The starting design is a nanobody (VHH) modeled against the helices and C-terminal loop of a DUF1289 domain-containing protein from Rhodobacterales.

Target sequence: MGKLPSPCIDVCKYKRAGHCIACSMTKPQKKAFKQIKVAEQRAGFVQLVMAQQAVMGKFPAWPEVYARKCRKKGVAPPDLPEG

Starting nanobody: QVQLVESGGGMVQPGGSLRLSCAASGFSVSKYPMSWVRRAPGKGPEWVSTILQRGNLTSYADSVKGRFTISRDNAKNTLYLQMNSLKPEDTALYYCARISRGSGGGIEVHWGQGTQVTVSS

Predicted structure:
């Protein structure tokens, strides 16, 4: 079973108060994700990153690029509850 | 209708503590990712902390780790932010936010009006 990939999409410009303009992670968050091995915790971390994007600013290409990364790993991106 | 009302802000000296509250109505706080976000004067929003639905998974901005704790009380339908060891850099308007999937499939955020925290010596 594949693992959820990093939310990083290789833009890596930390121009939003230390957050990447694309994925919204800080550098420590990017490192922390690499150390998470439990599937549920990885999915939860990606949901947290999606919540950060909603707050810090969206990057239009992120959803499709991340979805493509997920398809290559045989997984689906985590979803959010309907409003 | 979704409503969020923040309270508990005020003036405090460096090293002090405050607990912020976010009273929610129109939804259950246990069913949505909930975040605290702050805006310092003249600056854009800064993510502070998130607590996920269903679990106790939480995450914090590096600038507040070890000092701030996000929690919720499902019976009172209220989100909290306990802030300890406050610094002048924590001075900001603090908002709570509910994160959801919007009708267009994107991410939707509902905001409160905010509560002011001022840390000065």
């Amino acid at each position: 079973m594949g693992k959820l990939p990093s939310p990083c999409i290789d833009v890596c410009k930390y121009k939003r108060a230390g957050h990447c303009i694309a994925c919204s992670m800080t550098k420590p968050q990017k490192k922390a994700f690499k150390q998470i091995k439990v599937a549920e915790q990885r999915a939860g971390f990606v949901q947290l990153v999606m919540a950060q994007q909603a707050v810090m600013g969206k990057f239009p290409a992120w959803p499709e690029v991340y979805a493509r990364k997920c398809r290559k790993k045989g997984v689906a991106p985590p979803d959010l509850p309907e409003g | 209708q979704v409503q969020l009302v923040e309270s508990g802000g005020g003036m405090v000296q460096p090293g002090g503590s405050l607990r912020l509250s976010c009273a929610a109505s129109g939804f259950s706080v246990s069913k949505y990712p909930m975040s605290w976000v702050r805006r310092a004067p003249g600056k854009g929003p800064e993510w502070v902390s998130t607590i996920l639905q269903r679990g106790n998974l939480t995450s914090y901005a590096d600038s507040v780790k070890g000092r701030f704790t996000i929690s919720r009380d499902n019976a009172k339908n209220t989100l909290y932010l306990q802030m300890n060891s406050l610094k002048p850099e924590d001075t900001a308007l603090y908002y709570c936010a509910r994160i959801s999937r919007g009708s267009g499939g994107g991410i939707e955020v509902h905001w409160g009006q905010g509560t002011q925290v001022t840390v000065s010596s």

Residues are numbered sequentially along each chain, without an antibody numbering scheme. The nanobody's CDR2 lies against target Gly44, Gln47 and Leu48, while its framework residues Val37, Trp47 and Trp111 cover target Gln52, Val55 and Met56. CDR1 meets target Pro81, and CDR3 spans helix and loop, with its Arg101 forming a salt bridge to target Asp79. All structures and binding effects here are computed, and none has been tested by experiment.

The nanobody mutation Y32Q is predicted to weaken binding. In CDR1, Tyr32 rests on target Pro81 and hydrogen-bonds to the backbone of target Glu82. The glutamine variant cannot be placed reliably. Aromatic rings stack well on proline, so losing the ring is a plausible cause.

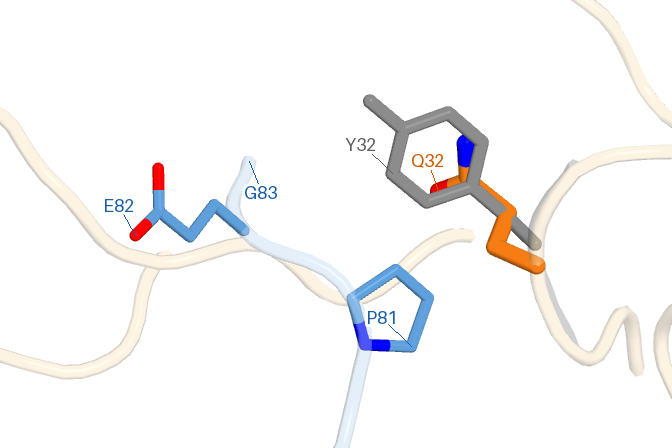
Y32Q overlaid on the parent pose near target Pro81, Glu82 and Gly83, with the old side chain gray, the new one orange and target residues blue. Throughout, dashed lines are the polar contacts of just the one model drawn; the discussion ignores those that don't recur across predictions.

R98T, in CDR3, is far inferior by the score. Arg98 only grazes target Gly83, yet threonine leaves the binding mode uncertain. So slight a contact does not explain the loss; the arginine may support the shape of CDR3.

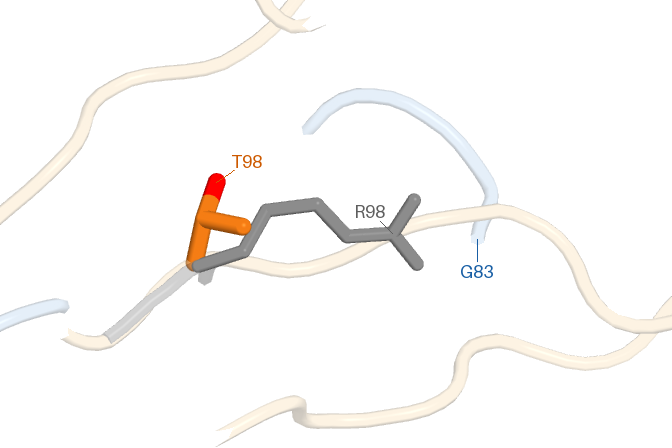
R98T overlaid on the parent pose, beside target Gly83.

With V109Y, computed binding goes down. Val109 in CDR3 lightly touches target Ala54, whereas tyrosine packs against target Val55. The added contact brings no net benefit, perhaps because the ring is awkward to accommodate.

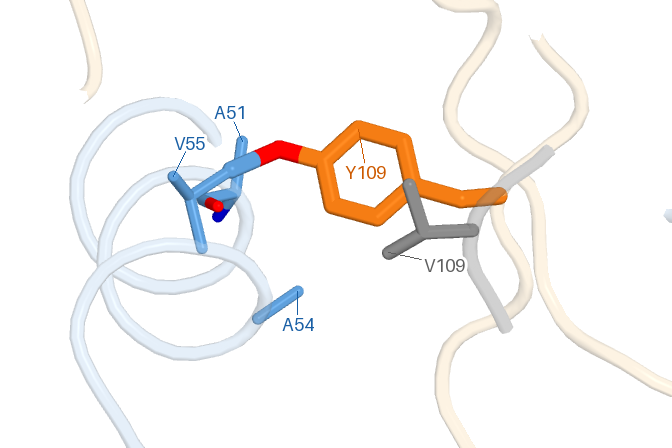
V109Y with target Ala51, Ala54 and Val55.

The Q53R variant is expected to be a weaker binder. Gln53 in CDR2 lies against target Pro81, and no dependable pose emerges with arginine. A longer, charged side chain may suit this proline surface poorly.

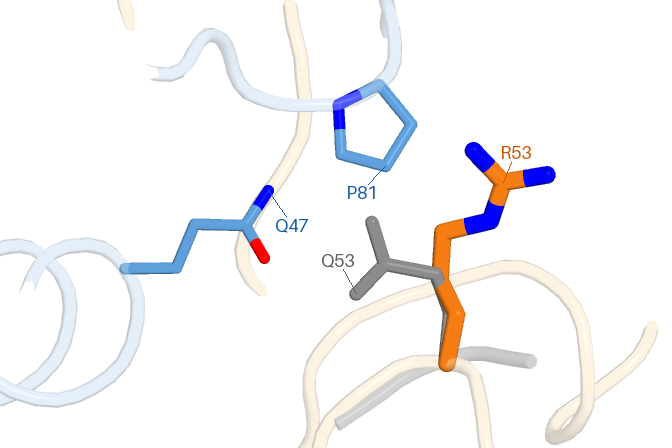
Q53R overlaid on the parent pose, with target Gln47 and Pro81.

L57F is predicted to strengthen binding. Leu57 in CDR2 packs only against target Gly44, while phenylalanine also reaches target Glu40 and Gln41. Glycine leaves a shallow hollow on a helix, which a flat ring probably covers well. This variant becomes the parent sequence, on which further mutations are made.

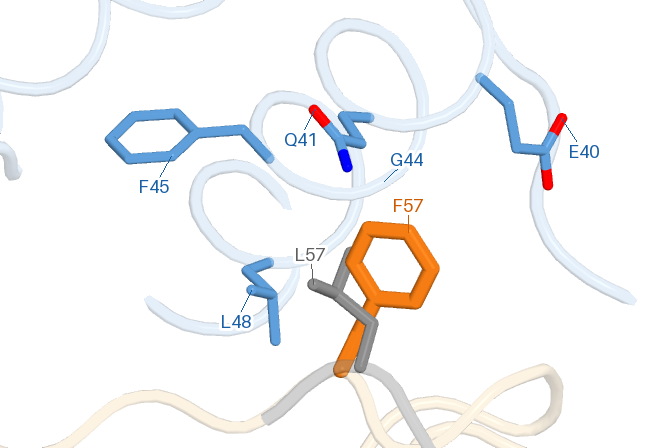
L57F with target Glu40, Gln41, Gly44 and Leu48.

Computed binding drops sharply with F57S. The ring's contacts with target Glu40, Gln41 and Gly44 disappear, and the nanobody adopts a different pose, in which Ser57 merely brushes target Pro81 and Glu82. Serine appears too small to hold CDR2 on the helix.

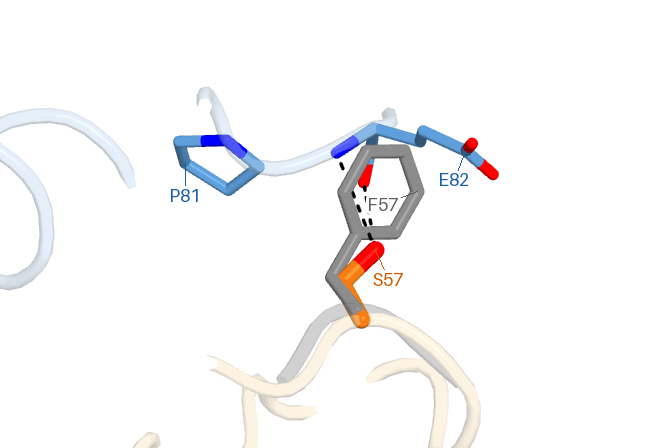
F57S near target Pro81 and Glu82, with the parent overlaid on the new pose.

Y32E is expected to give a much weaker binder. Glutamate loses the hydrogen bond to target Glu82 and scarcely reaches target Pro81. The pose shifts, carrying nanobody Pro33 from target Pro81 to Gly44. Together with Y32Q, this suggests that a flexible polar side chain cannot stand in for the tyrosine.

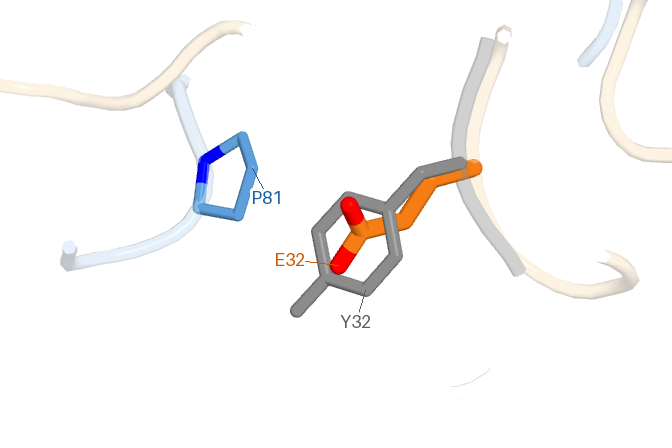
Y32E near target Pro81, with the parent overlaid on the new pose.

By the score, L52W is far inferior to the parent sequence. Leu52 in CDR2 fits among target Gly44, Gln47 and Leu48, whereas the tryptophan variant has no well-defined placement. The indole is probably too bulky for this space.

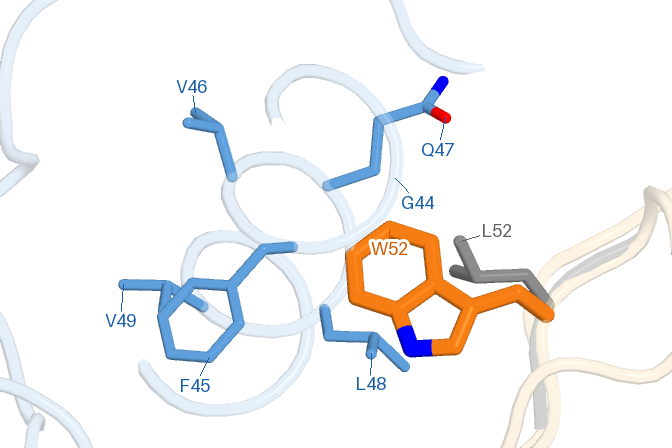
L52W overlaid on the parent pose, with target Gly44, Gln47 and Leu48.

K31Q leaves computed binding essentially unchanged. Both lysine and glutamine make only glancing contact with target Pro81, so the charge at this CDR1 position seems to matter little. The parent sequence keeps Lys31.

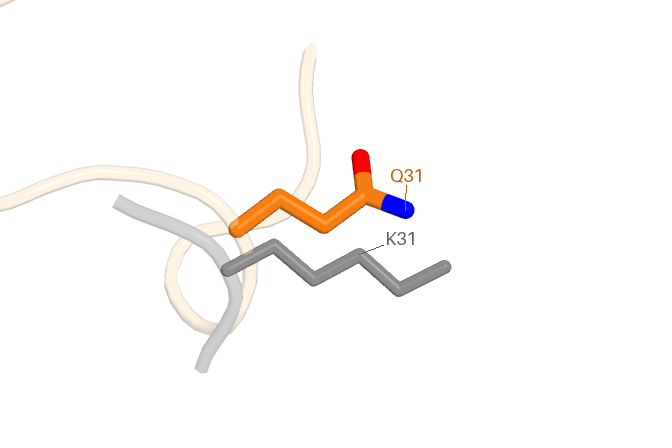
K31Q, with no target residue close enough to be drawn.

The double mutation L52T/I107D is superior by the score and becomes the parent sequence. Thr52 retains contact with target Leu48 but gives up Gly44 and Gln47. In CDR3, Ile107 lies against target Ala54 and Leu80 and makes a backbone hydrogen bond to target Lys58; aspartate stays on Ala54 and forms a salt bridge with that lysine. Elsewhere, nanobody Pro33 and Ser35 gain helix contacts, and Arg54 replaces Phe57 against target Glu40. The charge pair is an attractive explanation, but this variant alone cannot separate the two mutations.

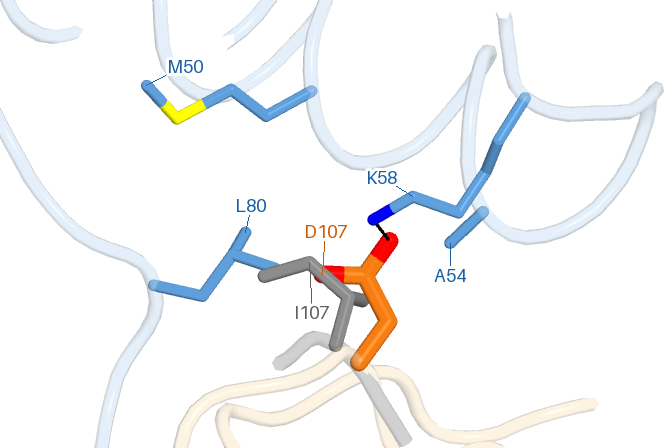
I107D with target Met50, Ala54, Lys58 and Leu80.

With T52L, computed binding goes up. The restored leucine again reaches target Gly44 and Gln47 as well as Leu48, and the accompanying contact changes reverse, returning nanobody Phe57 to target Glu40. Leucine seems to fill a space that threonine underfills and tryptophan overfills. This variant is the new parent sequence. It differs from the earlier L57F parent only by I107D, so the aspartate accounts for the gain over that design.

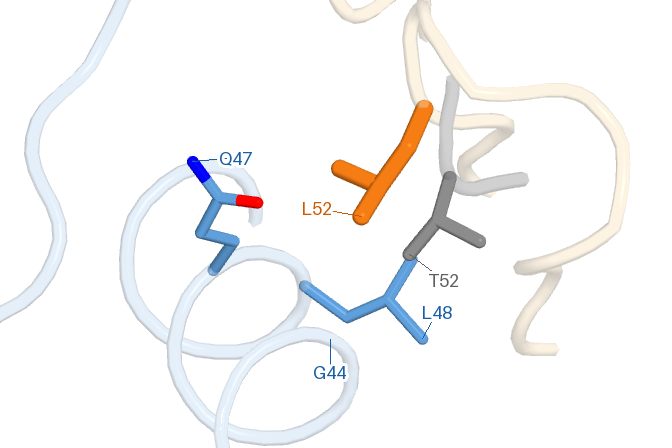
T52L with target Gly44, Gln47 and Leu48.

F57V/R101S is predicted to weaken binding greatly. Phe57 now covers target Glu40, Gln41, Gly44 and Leu48, of which valine keeps only Leu48. Ser101 preserves the main-chain hydrogen bonds to target Pro81 and Gly83 and adds bonds to the backbone of target Leu80 and Pro81, but the salt bridge to target Asp79 is gone. Either mutation, or both, could be responsible.

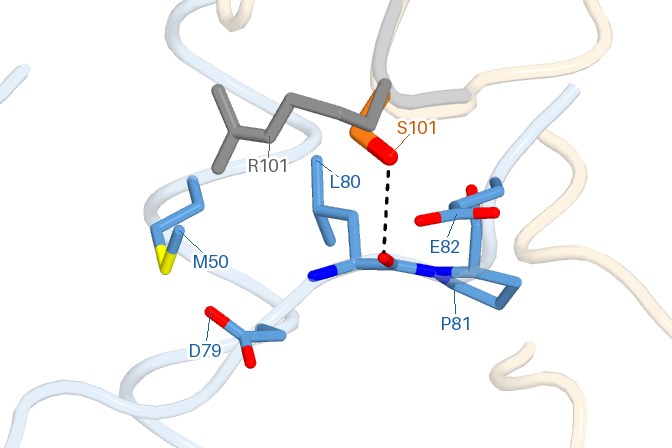
R101S with target Asp79, Leu80, Pro81 and Glu82.

The I99Y variant is expected to be a far weaker binder. Ile99 in CDR3 nestles against target Ala51, Ala54 and Val55, and with tyrosine the pose becomes unreliable. These small nonpolar residues allow a close approach that probably leaves little room for a phenol ring.

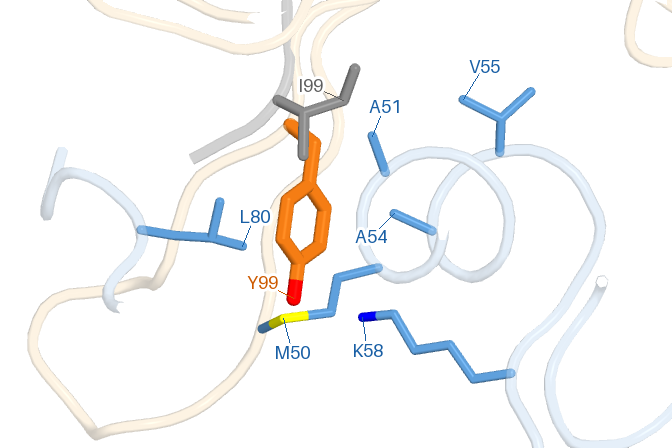
I99Y with target Ala51, Ala54, Val55 and their neighbors.

G102S is about level with the parent sequence by the score. Neither residue makes a lasting target contact from this CDR3 position, which may explain the tolerance. Nanobody Tyr32 picks up a contact with target Gly83 to no clear effect, and Gly102 is retained.

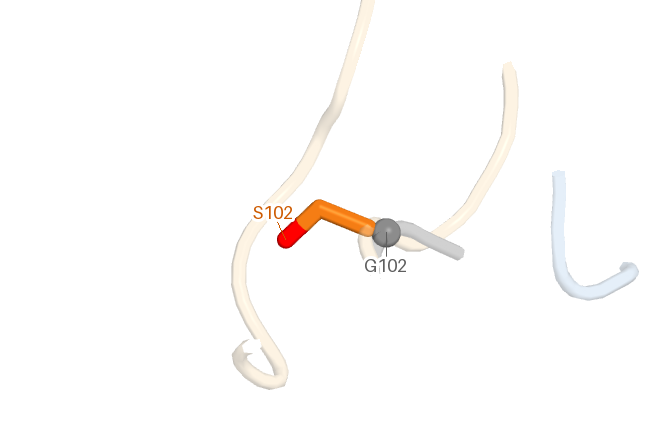
G102S, with no target residue near enough to be shown.

F57W sends computed binding steeply down. Tryptophan still meets target Glu40, Gln41 and Gly44 but loses Leu48. That modest difference does not fully explain so large a penalty, although the bigger ring may sit less comfortably on the helix.

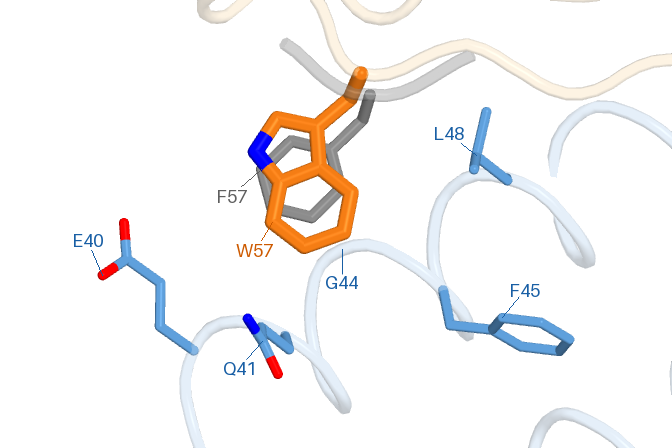
F57W with target Glu40, Gln41, Gly44 and Leu48.

K31Y/R98H is markedly inferior by the score. Lys31 and Arg98 have only marginal contacts, with target Pro81 and Gly83 respectively, yet the variant cannot be positioned with confidence. The earlier results for K31Q and R98T point toward the loss of Arg98, though an effect of Tyr31 cannot be excluded.

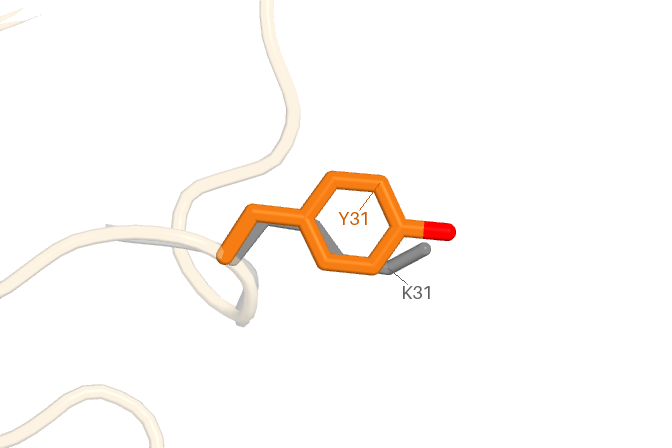
K31Y overlaid on the parent pose, with no target residue close enough to be drawn.

For T50A/F57L, the prediction is much weaker binding. Thr50 in CDR2 rests on target Leu48, which alanine hardly reaches, and Leu57 only skims the helix that phenylalanine covers. Nanobody Trp47, Ser59 and Ile99 also lose helix contacts. New interactions, including a salt bridge from nanobody Arg101 to target Glu82, do not compensate. Trimming both side chains probably loosens CDR2, but their shares are unresolved.

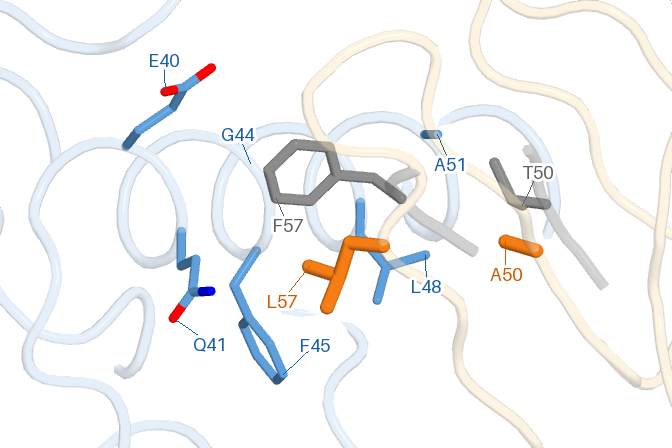
T50A/F57L with target Gln41, Gly44, Phe45 and Leu48.

P33L/D107E is predicted to weaken binding substantially. Pro33 in CDR1 contacts target Pro81, and leucine adds target Gln47 and Leu80. Glu107 keeps the aspartate's contact with target Ala54, adding target Leu80 and a backbone hydrogen bond to target Lys58. However, nanobody Leu52, Phe57 and Ile99 lose touch with target Gln47, Leu48 and Ala54, respectively. One or both larger residues may disturb the fit along the helix.

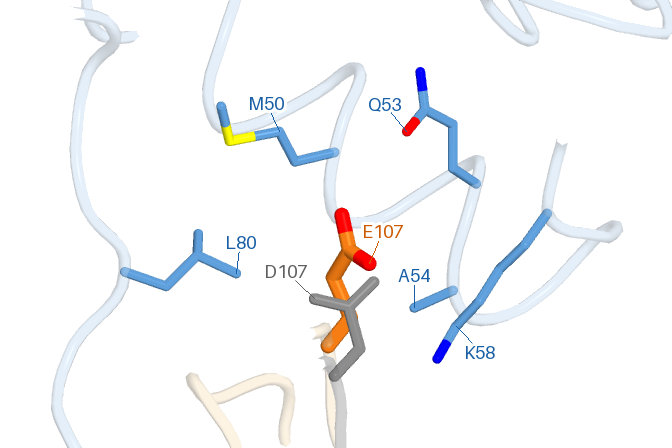
D107E with target Ala54, Lys58 and Leu80.

F57L on its own is far inferior by the score. Leucine trades the ring's broad coverage for faint contacts with target Gly44 and Leu48, although nanobody Ile99 and Val109 gain contacts with target Leu80 and Val55, respectively. Losing the ring is thus enough for a large predicted penalty without T50A.

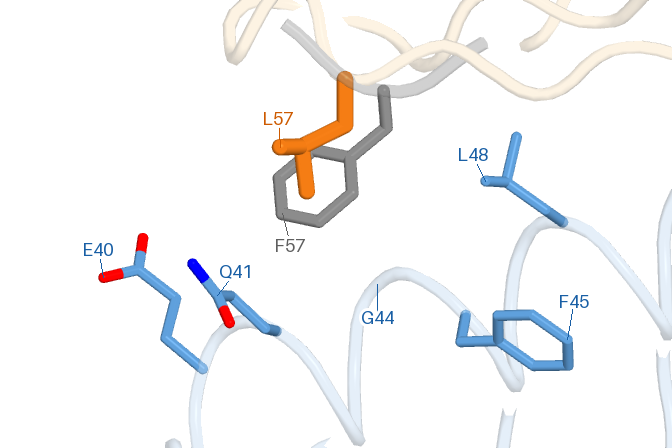
F57L with target Glu40, Gln41, Gly44 and Leu48.

The best design overall carries L57F/I107D. It is far superior to the starting design by the score, and its interface is modeled with confidence.

Its sequence is: QVQLVESGGGMVQPGGSLRLSCAASGFSVSKYPMSWVRRAPGKGPEWVSTILQRGNFTSYADSVKGRFTISRDNAKNTLYLQMNSLKPEDTALYYCARISRGSGGGDEVHWGQGTQVTVSS

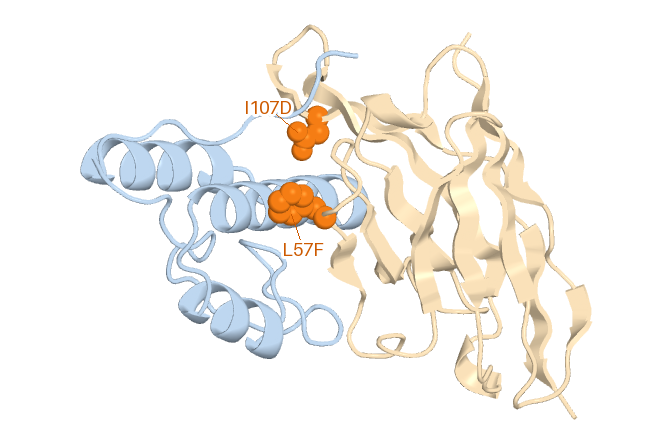
The whole complex, with the target pale blue, the nanobody pale orange and the L57F/I107D side chains as orange spheres.

Against this target, the predictions favor side chains closely matched in size to the helical surface. Phenylalanine is the best residue tried at nanobody position 57, over target Gly44, and leucine the best at position 52, beside target Gln47 and Leu48. Nanobody Ile99 suits the small nonpolar patch of target Ala51, Ala54 and Val55, with framework Val37, Trp47 and Trp111 also gathered around Val55. Aspartate is preferred to isoleucine at nanobody position 107. Attraction to target Lys58 may contribute, but the salt bridge is absent from the best design's model, where Asp107 simply rests on target Ala54.

At the target's C-terminal loop, the predictions favor keeping nanobody Tyr32 against Pro81. The best design also pairs its Arg101 with target Asp79 and its Arg54 with target Glu40, though no variant isolates either salt bridge. Nanobody Arg98 is worth retaining despite its slight contact, whereas positions 31 and 102 tolerate mild changes. The changes to avoid are bulky aromatics at nanobody positions 52, 99 and 109, smaller residues or tryptophan at 57, arginine at 53, and flexible polar residues at 32.